Side-chain edits in a nanobody against 4-hydroxy-tetrahydrodipicolinate reductase

The target is bacterial 4-hydroxy-tetrahydrodipicolinate reductase, an enzyme of lysine biosynthesis.

Target sequence: MMNVLINGYLGKMGQAVVKAINDSDKFNLVCCVDINSEASDSNFSKLSEVREEVIRDTHCVIDFSNASGFMESAKFSLSNSIPFVSGSTGYSQANLDDIKHLADEKKVGVALCSNFSTGAILMSHIGSIAAKFYEYAELIESHHENKVDAPSGTSISIADAVSEGNPNRFKKVDSEVNKISNTRGGDGAGVNIHSLRLPGIIARHELIFGAKGENLTIIHNSSDRESFMPGVLLAAEHVVKNNEFIVGLENILGL

Starting nanobody: EVQLVESGGGLVRAGGSLRLSCAASLRSDTLVIVSMGWFRQDPGKEREFVAAIRWYSGRTSYPDSVKGRFTISKDNARNAVYLQMNNLKPEDTAVYYCAVRGSDQKTGLSQYYWGQGTQVTVSS

Predicted complex (target, then binder):
């Protein structure tokens, strides 16, 4: 039975983690922290409010917050020799290096993952392998009309993986005549990325490789944040068993 | 902004060795090193991939043309990467560019940042 403290539990991902832990017979939720929390026996607005007996009983800290919440929860977790998992982004190289240094000193496992979807990670990995055999690739990502950013973080990660698989870059194909500006997509590390925003779409990514006489298409659809939970729990199990510093779920999956 | 400082190039006889060094300075508050590596280029030709190392896992990558002869290594504390080049051939003559693949944590966009290059010349 693994005892978990969640930082950032009131956010969308944090709530999904709470549900996944409560539904599991392998995990136990001992503490929740969020700056927007009302105080209770097990819910706090600050990590400094967590009592020593709770800290001693905690096997893993899981963080889904922001850059500042990441630094606070990482330092809290590692200073108490507790394995740490985070899905937060926005931190700097200096921040990351500080946390790595502390993890190495304390000999404590850490997993920092911007994406906990095993399907999306597999798609990226398969894409990076395929990239060695193709010179042309384009990526279509489709999300709900209310998504504020474009392209999606997942599409950027896939394009990064494809580019790493073929470091000499894919050949960006432009049109001689552009009747309407910006219709050939954005440049994601040499892969054209096309972003669709429509009601009725949750999250869809299509990576298309083209060659003479063929196309190879890899598609991933995600319909619910619950799809990320196996990856989150796998990362927690991994860092409790191993004192490794891991960036990216793919390194846990053996990819 | 990323500044890359290469060193270690020069003239060497065929069969000899050189060690290239590159240190990166990151000024951006949200930029994270994903990998560092080396590319090379003859004038008028496309840049050719030579070696890369993933910054945290340490996984390395080489094309067949240099595999077994070149070794990339890193020093995370110094934000530095090294290329040990053994059994050099005249075909290895090129300007060698250090590269950082950096990921912006706000946008998630990765791109290459390049050094000014260091000349490696392998004489017969």
């Amino acid at each position: 039975m693994m005892n978990v403290l969640i930082n950032g539990y009131l956010g969308k991902m944090g709530q999904a983690v709470v549900k996944a832990i409560n539904d599991s017979d392998k995990f136990n939720l001992v503490c929740c922290v969020d700056i927007n929390s009302e105080a209770s026996d097990s819910n706090f607005s600050k990590l400094s409010e967590v009592r020593e007996e709770v800290i001693r009983d905690t096997h893993c800290v899981i963080d889904f917050s922001n850059a500042s919440g990441f630094m606070e929860s990482a330092k809290f977790s590692l200073s108490n020799s507790i394995p740490f998992v985070s899905g937060s982004t926005g931190y700097s190289q200096a921040n990351l290096d500080d946390i790595k240094h502390l993890a190495d000193e304390k000999k404590v496992g850490v997993a920092l993952c911007s994406n906990f979807s095993t399907g999306a990670i597999l798609m990226s990995h398969i894409g990076s392998i395929a990239a060695k055999f193709y010179e042309y690739a384009e990526l279509i990502e489709s999300h709900h009309e209310n998504k504020v950013d474009a392209p999606s973080g997942t599409s950027i990660s896939i394009a990064d993986a494809v580019s790493e698989g073929n470091p000499n870059r894919f050949k960006k194909v432009d049109s001689e005549v552009n009747k309407i500006s910006n219709t050939r997509g954005g440049d994601g590390a040499g892969v054209n990325i096309h972003s669709l925003r429509l009601p009725g779409i949750i999250a869809r990514h299509e990576l298309i490789f083209g060659a003479k006489g063929e196309n190879l298409t890899i598609i991933h659809n995600s319909s619910d944040r619950e799809s990320f939970m196996p990856g989150v729990l796998l990362a927690a199990e991994h860092v409790v068993k191993n004192n490794e510093f891991i960036v990216g779920l793919e390194n846990i999956l053996g990819l | 902004e990323v500044q890359l400082v290469e060193s270690g190039g020069g003239l060497v006889r065929a069969g000899g060795s050189l060690r290239l060094s590159c240190a990166a300075s990151l000024r951006s508050d949200t930029l994270v090193i994903v990998s560092m590596g080396w590319f090379r280029q003859d004038p008028g030709k496309e840049r050719e991939f030579v070696a890369a190392i993933r910054w945290y896992s340490g996984r390395t990558s080489y094309p067949d043309s240099v595999k077994g002869r070149f070794t990339i290594s890193k020093d995370n504390a110094r934000n530095a990467v090294y290329l040990q080049m053994n059994n050099l051939k005249p075909e290895d003559t090129a300007v060698y560019y250090c590269a950082v693949r950096g990921s912006d944590q706000k946008t998630g966009l990765s791109q290459y940042y390049w050094g000014q290059g260091t000349q490696v010349t392998v004489s017969s």

The site spans target helix residues Q93, L96, D97, K100, I156, D160 and E164, strand residues F245 and V247, and nearby loops. Numbering is sequential along each chain, without an antibody scheme. All structures and binding effects here are computed, not measured. Edits are in the nanobody, and each mutant is compared with the reference, the best design so far.

The first mutant is I33L/Y56D. In CDR1, I33 rests on target Q93 and hydrogen-bonds to it through the backbone. In CDR2, Y56 hydrogen-bonds to target Q93 and D97 and lies against L96, K100, F245 and V247. The mutant ranks worse, with no reliable placement. Aspartate probably suits this largely nonpolar patch beside D97 poorly.

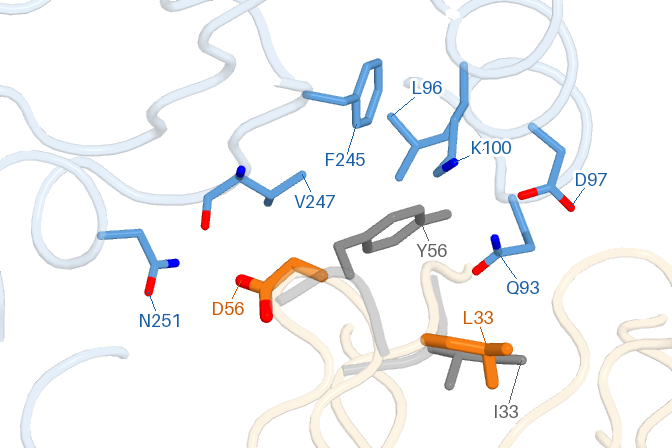
I33L/Y56D overlaid on the reference pose near target Q93, L96 and D97, with old side chains gray, new ones orange and target residues blue. The close-ups each come from a single predicted structure, whose polar contacts are dashed; the discussion ignores those that don't recur across predictions.

S35Y/Q105F alters S35 in CDR1, which has no stable contact, and Q105 in CDR3, which lies on target G90 and Y91. Computed binding goes down. The pose is uncertain, so contacts cannot show whether either ring is at fault.

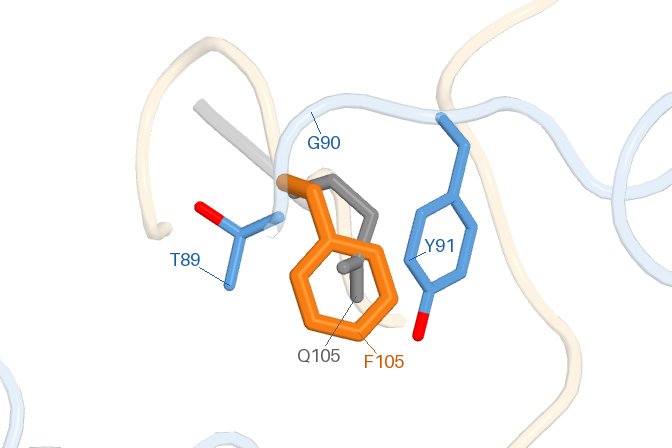
Q105F overlaid on the reference pose beside target T89, G90 and Y91.

R101K/Y112W changes CDR3, where R101 presses against target D160 in a salt bridge and Y112 has no lasting contact. It ranks worse and finds no dependable pose. Lysine keeps the charge but may miss arginine's hydrogen-bond geometry.

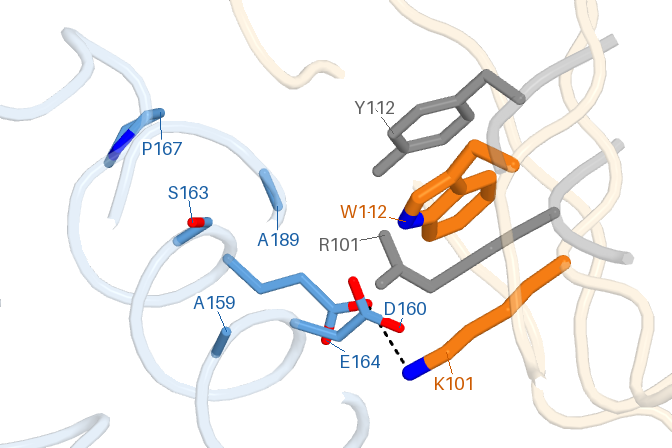
R101K/Y112W near target D160, E164 and P167.

In S57T/T107V, the original S57 of CDR2 grazes target N251, while T107 of CDR3 makes no regular contact. Computed binding falls. No clear pose emerges, and the old contacts offer no explanation.

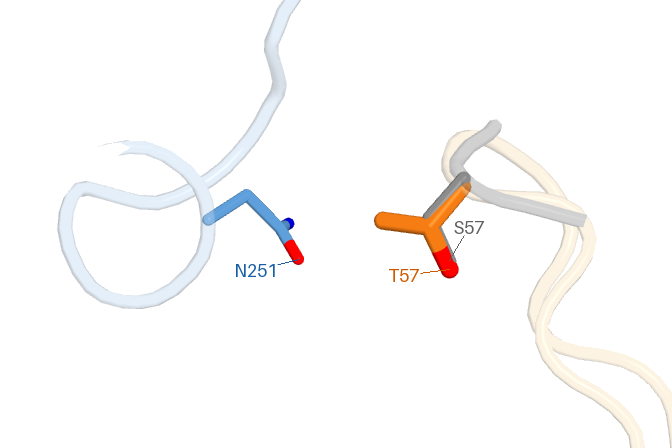
S57T overlaid on the reference pose beside target N251.

R101Y/S110Y replaces two CDR3 partners of target D160, the salt-bridging R101 and the hydrogen-bonding S110. This mutant ranks worse, its placement unresolved. Lost charge pairing or added bulk could be responsible.

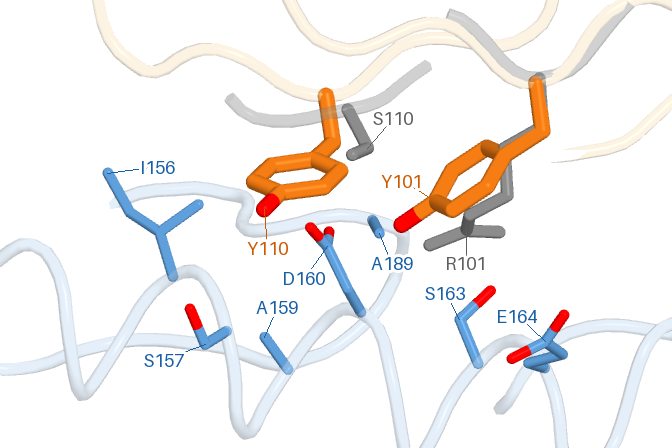
R101Y/S110Y overlaid on the reference pose near target I156, D160 and E164.

Y56N/G108I changes the ring over target L96, F245 and V247, along with a CDR3 glycine that skims I156. Computed binding drops and the pose is unsettled. Asparagine is probably too small and polar to replace the ring.

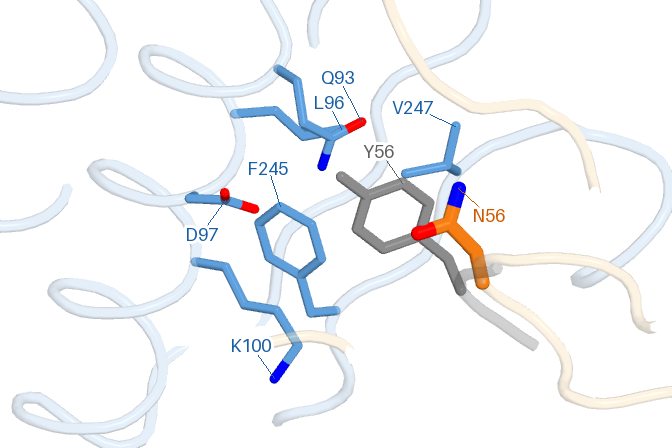
Y56N among target Q93, L96, F245 and V247.

T30P/R101Q edits T30 of CDR1, lightly touching target G90, Y91 and S92, and the arginine paired with D160. The ranking is worse, without a trustworthy pose. Glutamine cannot form the salt bridge, and proline may also constrain the loop.

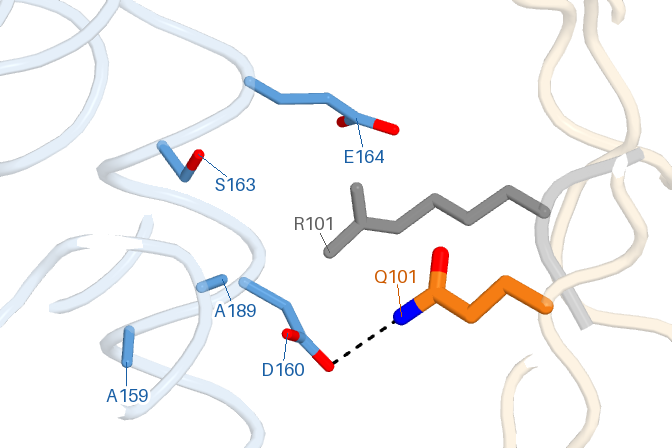
R101Q near target D160 and E164.

T30N/S110V changes the same lightly engaged threonine and the serine hydrogen-bonded to target D160. Computed binding goes up sharply, and this mutant becomes the reference. N30 has no stable contact, while V110 sits against D160. Nanobody Y56 loses its bond to D97. R101 stops lying against D160, but forms salt bridges with both D160 and E164. Valine may fit more snugly than serine, although neither edit is tested alone.

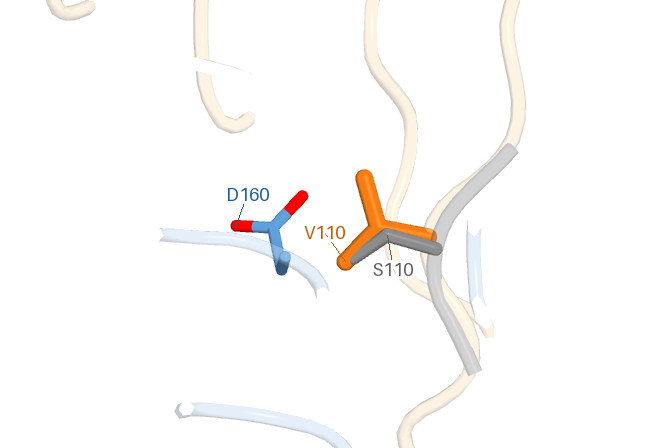
S110V beside target D160.

Y56G/L109M removes the tyrosine covering target L96, K100, F245 and V247 and alters L109, the CDR3 leucine resting on I156. It ranks far worse, and no pose is credible. Glycine presumably leaves the nonpolar patch uncovered.

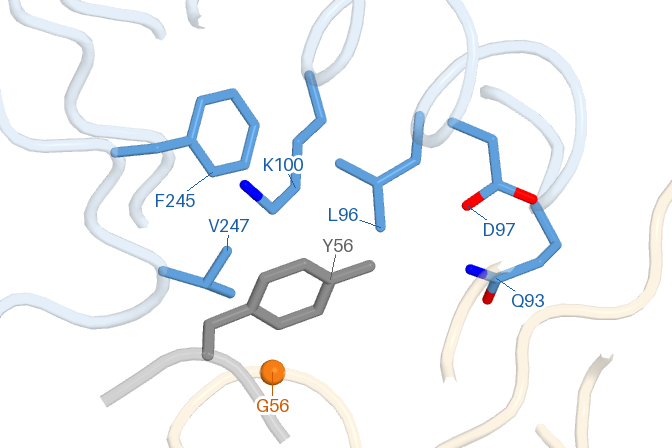
Y56G near target L96, K100, F245 and V247.

D29L/R101N replaces D29 of CDR1, which brushes target S92, and the arginine bridging D160 and E164. Computed binding falls steeply. The placement is doubtful, plausibly because short, neutral asparagine cannot span the acidic pair.

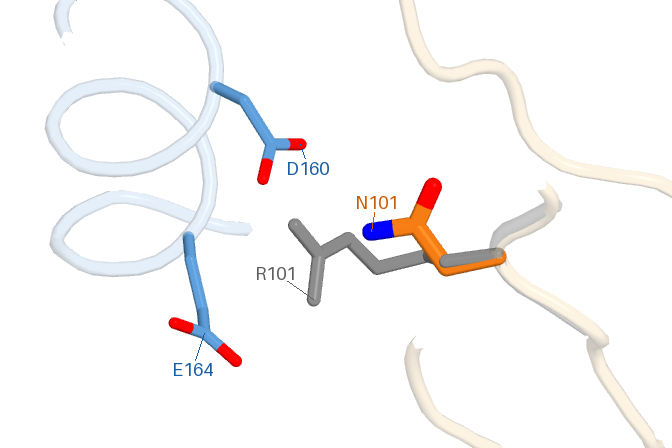
R101N overlaid on the reference pose beside target D160 and E164.

I33L/S103K edits the isoleucine on target Q93 and a CDR3 serine with no regular partner. The mutant ranks better and is carried forward. L33 keeps the same contacts with Q93, and K103 hydrogen-bonds to target S114. Lysine's longer reach is the likelier cause, since it supplies the new contact.

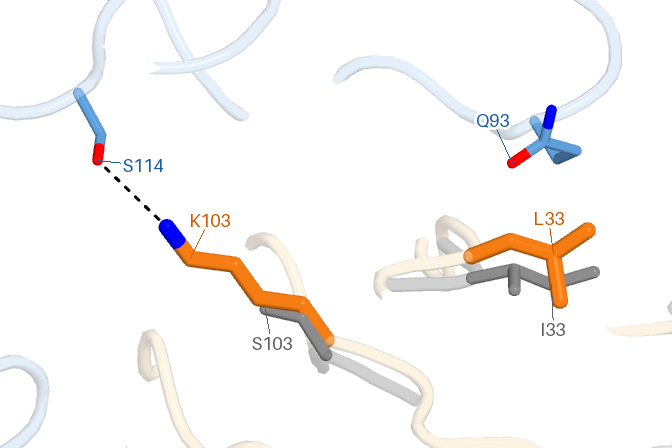
I33L/S103K with target Q93 and S114.

K103H/V110I changes the lysine bonded to target S114 and the valine against D160. Computed binding goes down. H103 only grazes S114, while I110 touches both I156 and D160 and nanobody F39 gains contact with target P167. The added packing apparently fails to offset the lost hydrogen bond, or itself fits poorly.

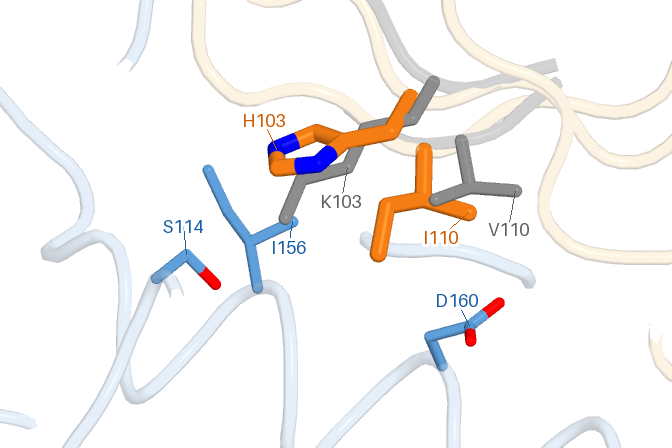
K103H/V110I with target S114, I156 and D160.

S57G/R59T alters CDR2, where S57 skims target N251 and R59 hydrogen-bonds to the backbone of L255. The ranking is about the same, and the reference stays. Neither new residue holds a contact, and nanobody Y56 leaves target K100, suggesting that these interactions matter little.

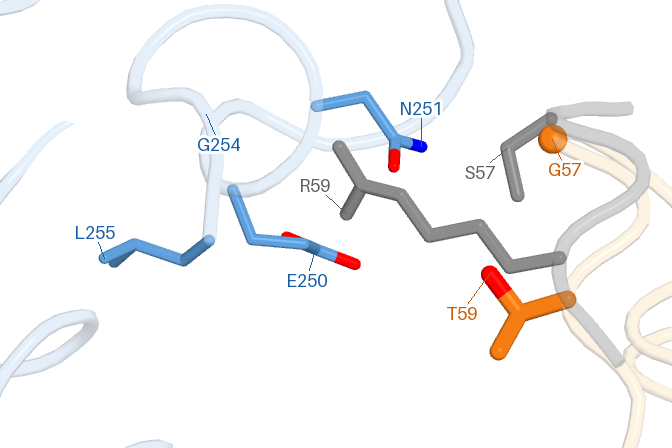
S57G/R59T near target N251, G254 and L255.

L33I/Y56N replaces the leucine on target Q93 and the tyrosine that bonds to Q93 and covers the nonpolar patch. It ranks far worse. I33 preserves the Q93 contacts, but N56 touches only V247, which points to the missing ring as the cause.

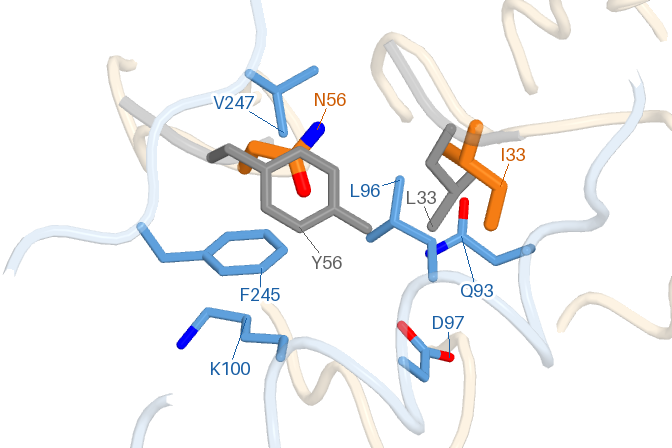
L33I/Y56N near target Q93, L96, F245 and V247.

L33I/V34K makes the same reversion beside target Q93 and changes V34, a CDR1 residue without a stable contact. Computed binding goes up, making this the reference. I33 keeps its contacts, and K34 forms a salt bridge with target D160. Extra positive charge at this acidic helix probably helps, though the edit is not isolated.

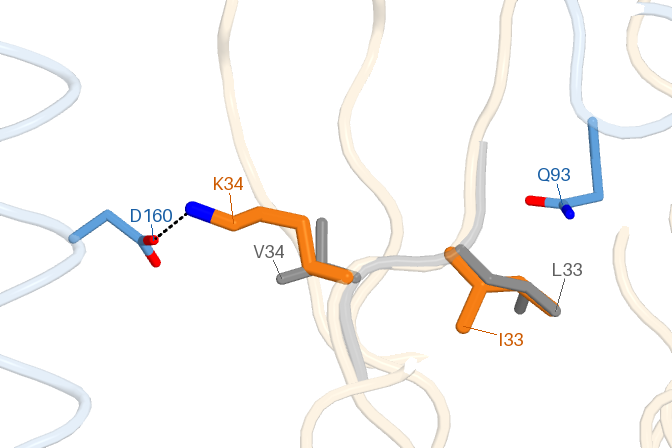
L33I/V34K with target Q93 and D160.

Y56M/L109N edits the tyrosine on the nonpolar patch and the leucine against target I156. The mutant ranks worse. M56 still reaches K100, F245 and V247 but loses L96 and the Q93 hydrogen bond, and N109 scarcely meets I156. Either loss could account for the decline.

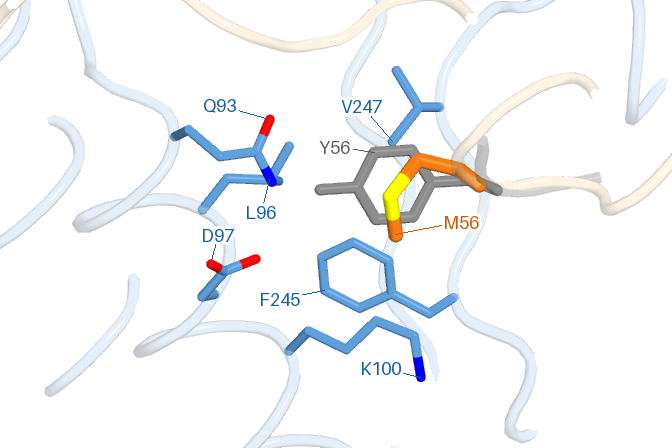
Y56M among target Q93, L96, K100, F245 and V247.

V110I/Y112R changes the valine against target D160 and a tyrosine that brushes P167. Computed binding declines. I110 touches I156 and D160, and R112 finds no partner. Nanobody K34 loses its salt bridge, and framework F49 loses a backbone hydrogen bond to target N168. Isoleucine may crowd the D160 region, consistent with its earlier appearance, but both mutants carry a second edit.

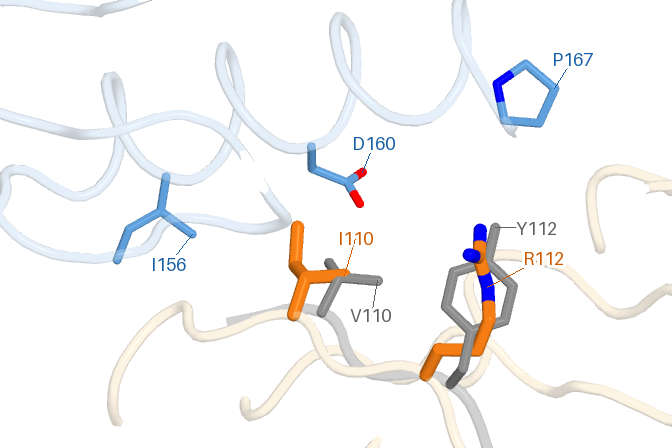
V110I/Y112R near target I156, D160 and P167.

The best design carries T30N/V34K/S103K/S110V, with I33 restored. It ranks far better than the start, and its predicted interface is moderately confident.

Final nanobody: EVQLVESGGGLVRAGGSLRLSCAASLRSDNLVIKSMGWFRQDPGKEREFVAAIRWYSGRTSYPDSVKGRFTISKDNARNAVYLQMNNLKPEDTAVYYCAVRGKDQKTGLVQYYWGQGTQVTVSS

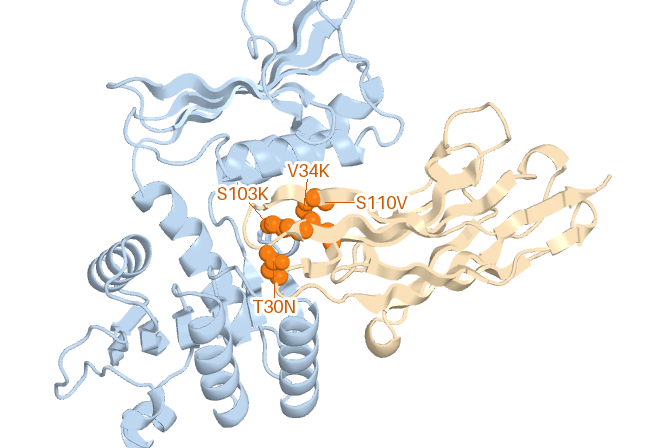
The final complex, with the target pale blue, the nanobody pale orange and side chains that differ from the start as orange spheres.

The predictions favor a nanobody that covers the target's nonpolar patch and complements its acidic helix. Tyrosine at nanobody position 56 spans target L96, F245 and V247 while bonding to Q93, and every mutant replacing it ranks worse. Target D160 and E164 favor long, positive side chains, supplied by nanobody R101, K34 and the untested R54. Lysine at position 103 reaches target S114, compact valine at 110 suits D160, and leucine at 109 covers I156. Position 33 holds target Q93 with either isoleucine or leucine, while 57 and 59 appear tolerant. Because all edits come in pairs, these individual preferences are inferences. The predictions argue against replacing Y56, replacing R101 even with lysine, and enlarging position 110 beyond valine.